Mutating a minibinder against 5-formyltetrahydrofolate cyclo-ligase

The target is 5-formyltetrahydrofolate cyclo-ligase from Brevundimonas sp.

Target sequence: GAVVALYRAMGSELDTDALALALARAGRRLCLPVVLQRDAPMIFRAWSPGEPLELDVAGCPAPLPLAEVLEPDVIVTPLLAFDAAGGRLGQGGGYYDRTFAARPDAIRIGFAYAGQQAPRLDLEDHDIRLHGVLAETGYTAFE

Starting binder: MFESAEDFFEYQLEQAEAAAERRGYSPEEAARARERFIALNRDKLIDEYEASQTGRPPRRRRRRQ

All structures and outcomes here come from computation, and none from measurement.

1. The binder carrying E48L is predicted to fall far short of the parent, meaning the best design so far, here the starting one. In the binder's second helix, Glu48 rests against target Ile43 and forms a salt bridge with target Arg103. Leucine only grazes this area, so it probably gives up the charge pair without adding useful packing. The parent stays unchanged.

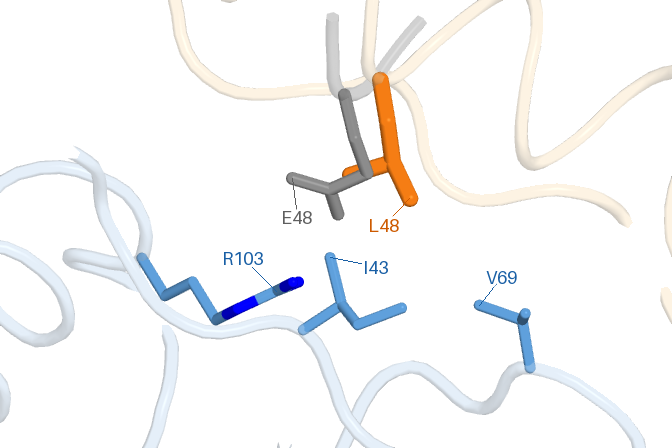
E48L beside target Ile43, Val69 and Arg103, with the old side chain gray, the new one orange and target residues blue. Only one of the repeated predictions is pictured each time, with dashes for its possible hydrogen bonds; a bond that most other predictions lack is treated as absent in the text.

2. Predicted binding strength for Q12L+R36E+E48L is far lower than for the parent. Besides removing Glu48, this step replaces first-helix Gln12, which lies against target Leu36, and second-helix Arg36, which brushes target Glu68. The variant cannot be placed reliably on the target, and E48L alone may be enough to explain the loss.

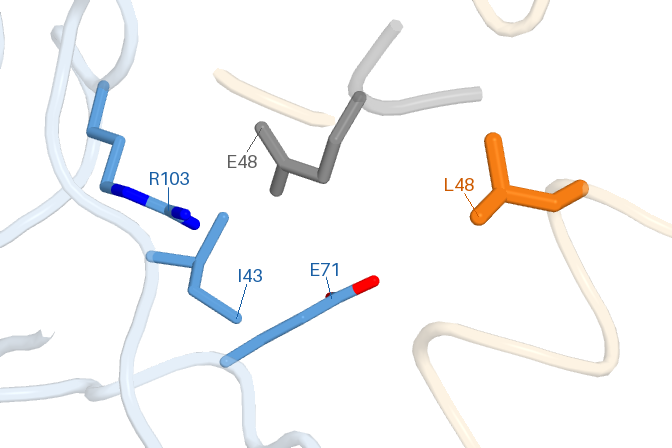
E48L laid onto the parent's pose, with target Ile43, Glu71 and Arg103.

3. For R22M, the computed consequence for complex formation is a loss. Arg22, in the binder's first helix, forms a salt bridge with target Glu54. Uncharged methionine finds no lasting partner, which suggests that the charge pair contributes to the interface.

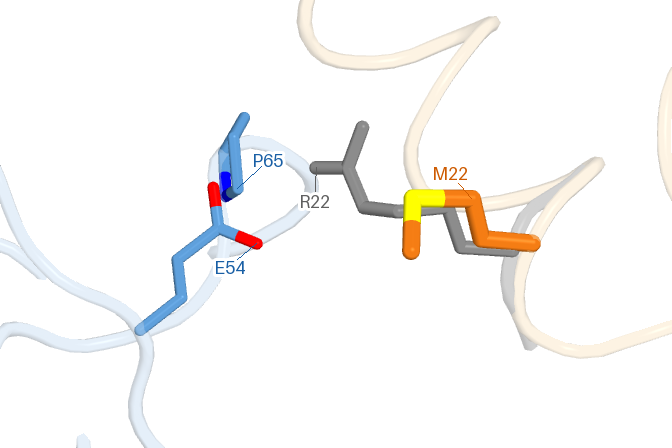
R22M with target Glu54 and Pro65.

4. Variant R61F gives about the same predicted affinity as the parent and is not kept. Neither side chain engages the target steadily from this position in the binder's tail. Some packing on target Pro65 and Leu66 disappears elsewhere, at no evident cost.

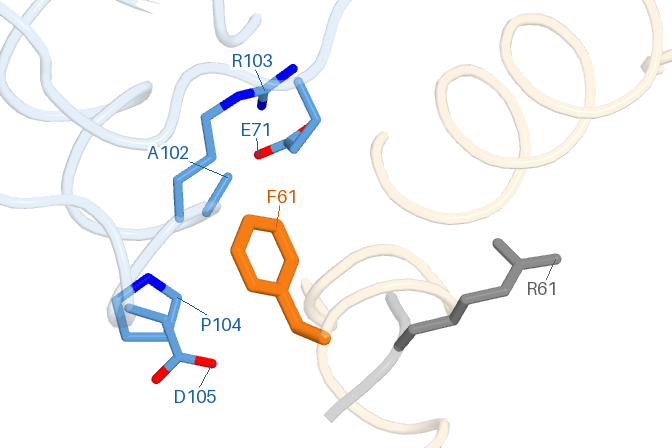
R61F with target Glu71 and Ala102 through Asp105, the parent laid onto the new pose.

5. Carrying R22K+A33H+E48I, the binder is expected to underperform the parent by a wide margin. Its Lys22 fails to hold target Glu54, despite keeping the charge. In the second helix, His33 gains a hydrogen bond to the backbone of target Leu66, while Ile48 meets target Pro41 and Ile43 but cannot pair with Arg103. The pose also shifts. The lost salt bridges may outweigh the new contacts, although no mutation is isolated.

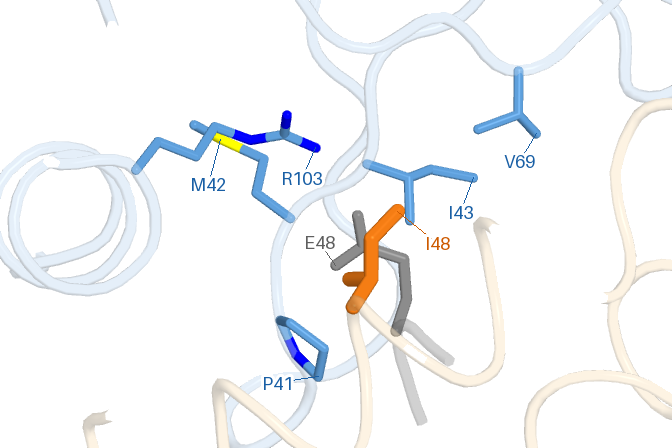
E48I with target Pro41, Met42, Ile43, Val69 and Arg103.

6. Modelled binding strength for R36E is lower than for the parent. Binder Arg36 only skims target Glu68, and glutamate makes no persistent contact. Reversing the charge near an acidic residue plausibly introduces repulsion, which needs no close packing. A new salt bridge between binder Arg60 and target Asp105 does not rescue the variant.

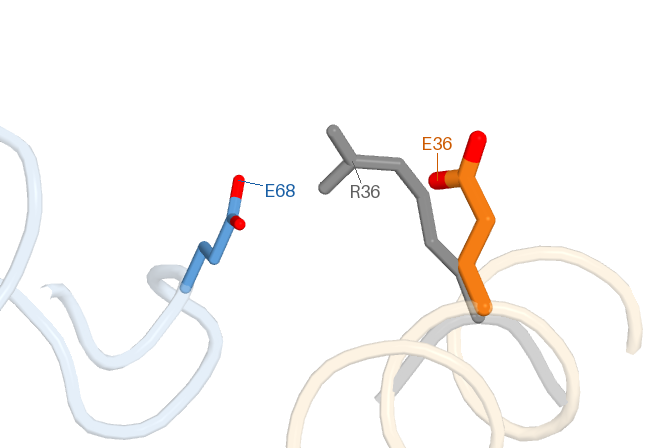
R36E with target Glu68.

7. For R36H+Y49S+S52T, the predicted effect on complex formation is a large loss. In the parent's second helix, Arg36 lies near target Glu68, Tyr49 brushes target Gln37, and Ser52 hydrogen-bonds to that same glutamine. The variant has no dependable pose, so its contacts cannot show which mutation matters most.

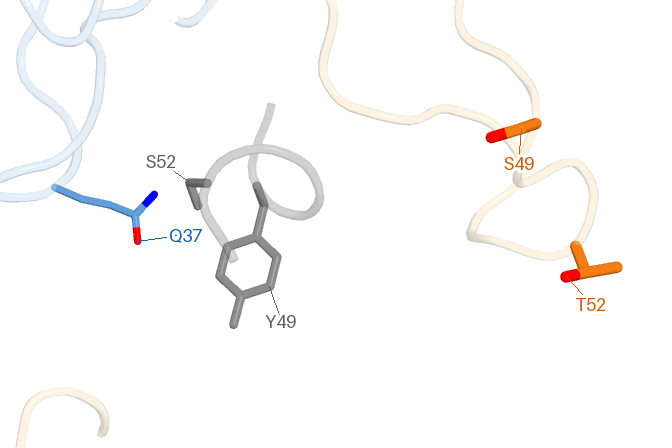
S52T and Y49S laid onto the parent's pose, with target Gln37.

8. Variant F8R+Q15F+Y49K shows a large loss in predicted affinity. In the parent's first helix, Phe8 covers target Leu36 and Gln37, and Gln15 leans on target Pro65. No convincing complex emerges for the variant. Replacing the aromatic binder residues Phe8 and Tyr49 with charged ones may disrupt packing, but the effects cannot be separated.

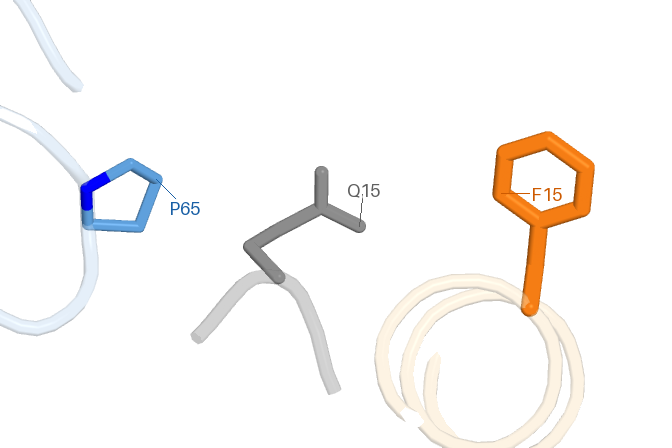
Q15F laid onto the parent's pose, with target Pro65.

9. The binder carrying R60K is predicted to roughly match the parent, which is retained. Arg60, in the binder's tail, pairs with target Glu71 but also lies near the like charge of target Arg103. Lysine only grazes target Glu71 and Asp105. An attraction and a repulsion may be lost together, or this position may simply matter little.

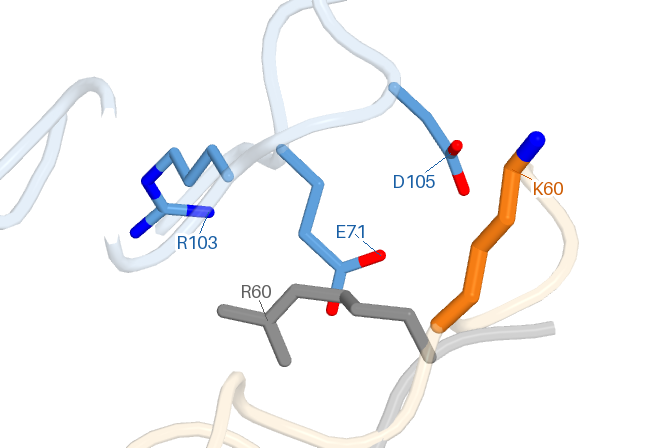
R60K with target Glu71, Arg103 and Asp105.

10. Computed binding strength for A16L+A19V+R22A is far below the parent's. Ala16 and Ala19 bring the binder's first helix close against target Pro65 and Leu66. Larger side chains may crowd this fit, while R22A removes the charge that pairs with target Glu54. With no reliable placement of the variant, crowding remains a conjecture.

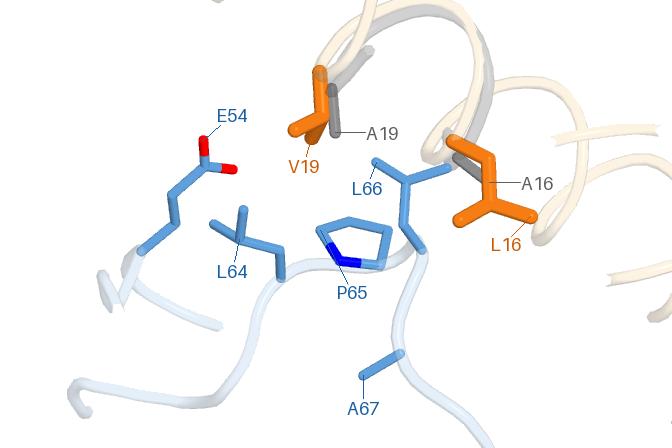
A19V and A16L laid onto the parent's pose, with target Glu54 and Leu64 through Ala67.

11. For M1E+Q15E+R32A, the predicted consequence for complex formation is a gain, and this variant becomes the parent. Binder Glu15 lies against target Pro65 just as glutamine does. Binder positions 1, at the amino terminus, and 32, in the second helix, have no regular target partner before or after. Each mutation makes the binder's net charge more negative, but the contacts do not explain the gain.

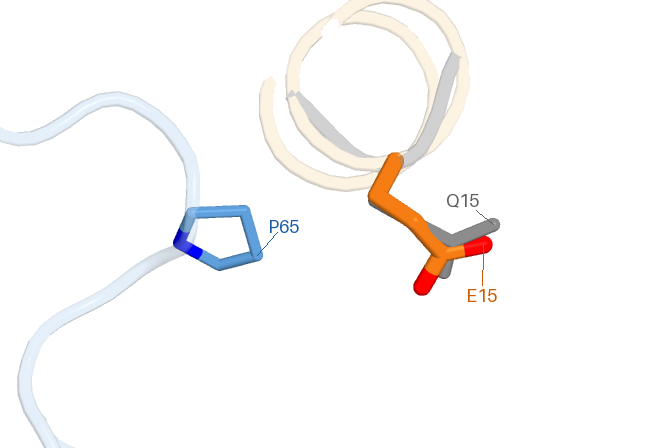
Q15E with target Pro65.

12. Variant Q12E+Q53N+R60G loses predicted affinity relative to the new parent. Binder Glu12 stays against target Leu36 and adds a salt bridge to target Arg45. Asn53, in the binder's second helix, loses a faint contact with target Gln37, while binder position 60 has no steady partner in either design. The pose shifts, and binder Phe8 leaves target Gln37. An added salt bridge evidently does not guarantee a better variant.

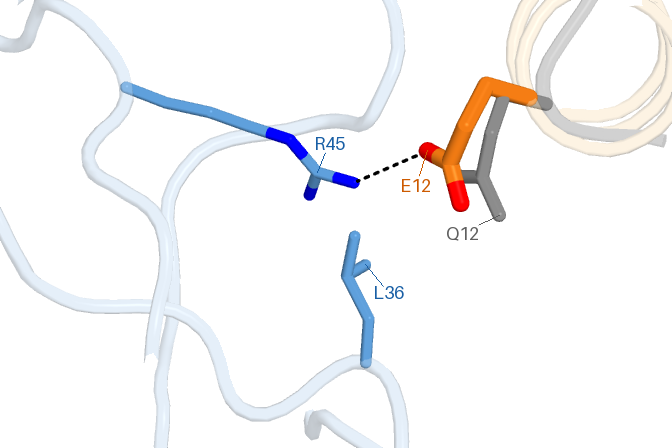
Q12E with target Leu36 and Arg45.

13. With F8N+R22A+Y49F, the binder is predicted to perform far worse than the parent. It gives up the ring that covers target Leu36, the charge that pairs with target Glu54, and the hydroxyl of its own Tyr49. No trustworthy pose results. Step 3 suggests that losing Arg22 accounts for part of the decline.

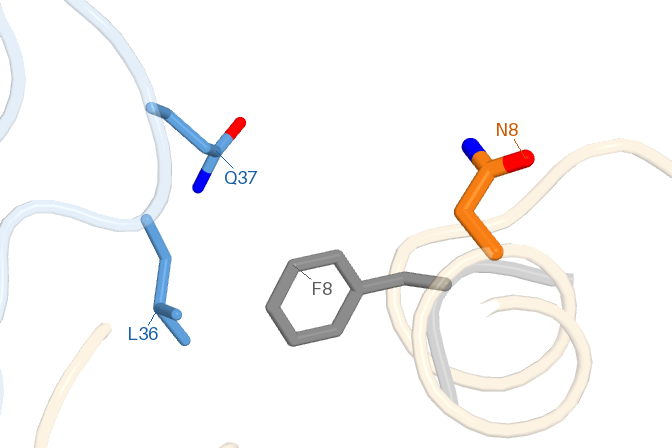
F8N laid onto the parent's pose, with target Leu36 and Gln37.

14. Predicted binding strength for E48W is higher than for the parent, and the mutation is carried forward. Binder Trp48 gives up the salt bridge to target Arg103 but spreads across target Leu36, Gln37, Ala40, Pro41 and Ile43, and hydrogen-bonds to the Pro41 backbone. Binder Phe8 loses its contact with target Gln37. The broad indole ring and its NH donor probably repay the lost charge pair in a way that the smaller, wholly nonpolar leucine of step 1 cannot.

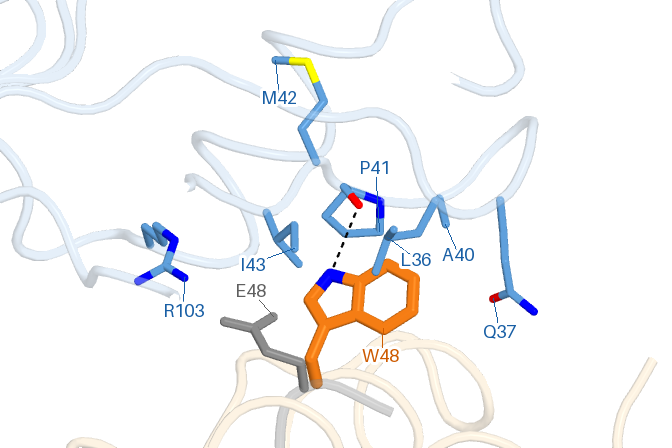
E48W with target Leu36, Gln37, Ala40 through Ile43, and Arg103.

15. For N41D, the modelled effect on complex formation is a large loss. Asn41, in the binder's second helix, hydrogen-bonds to the backbone of target Ala67 and Val69. Aspartate keeps the Val69 bond but loses the one to Ala67, the pose shifts, and binder Phe37 leaves target Leu66. The likely causes are the missing amide donor and a negative charge placed against target Glu68.

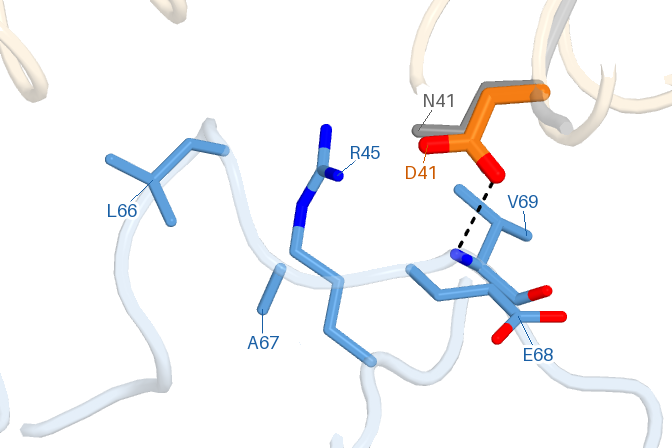
N41D with target Arg45 and Leu66 through Val69.

16. Variant R63M is about level with the parent in predicted affinity and is not adopted. This position near the end of the binder's tail makes no sustained target contact with either side chain, which fits the neutral result.

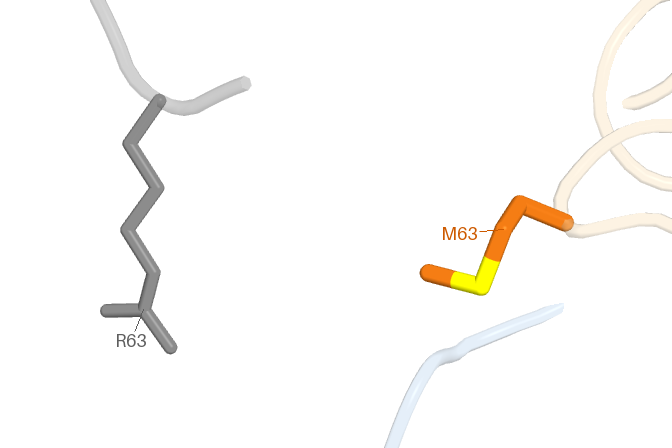
R63M with the parent laid onto the new pose and no target residue near enough to draw.

17. The binder carrying Y49E is expected to underperform the parent severely, and its position on the target becomes uncertain. Binder Tyr49 only brushes target Gln37, so direct contacts do not explain a loss this large. The ring may instead support the binder's own fold.

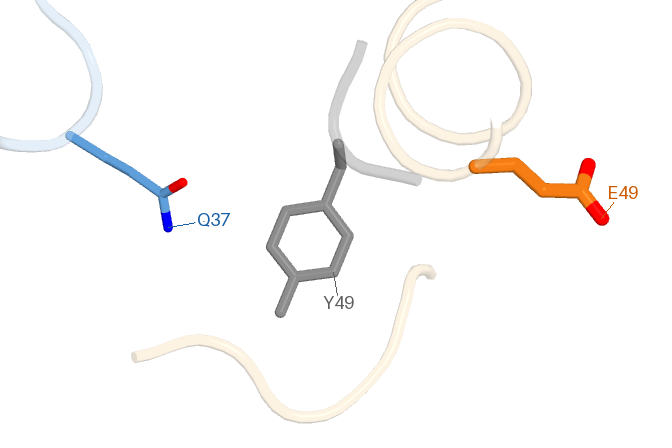
Y49E laid onto the parent's pose, with target Gln37.

The best design overall carries M1E+Q15E+R32A+E48W. It is predicted to bind better than the starting binder, and its interface is modelled with confidence.

Final binder: EFESAEDFFEYQLEEAEAAAERRGYSPEEAAAARERFIALNRDKLIDWYEASQTGRPPRRRRRRQ

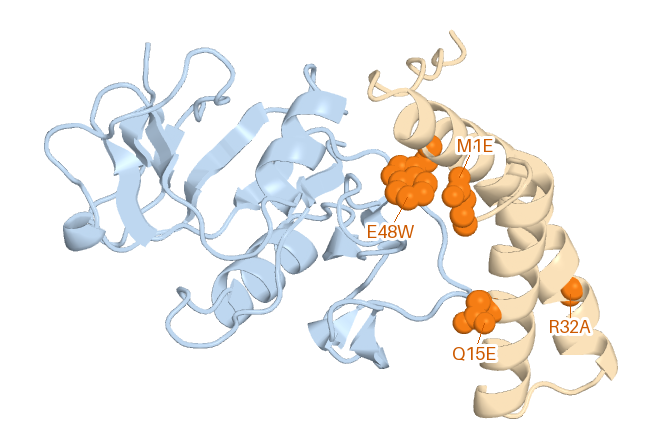
The final complex, with the target pale blue, the binder pale orange and the side chains of M1E+Q15E+R32A+E48W as orange spheres.

Against this target, the predictions favor tryptophan at binder position 48, covering the patch from target Leu36 to Ile43, and asparagine at binder position 41, bonded to the backbone of target Ala67 and Val69. They also favor binder Arg22 opposite target Glu54, and keeping binder Arg36 and Tyr49. M1E+Q15E+R32A is supported only as a group.

The modelled interface also uses binder Phe8 against target Leu36, binder Phe37 against target Leu66, binder Lys44 paired with target Glu68, and small residues at binder positions 16 and 19, although none is tested alone. The predictions disfavor acidic residues at binder positions 36, 41 and 49, methionine at 22 and leucine at 48, while the single mutations in the tail make little difference.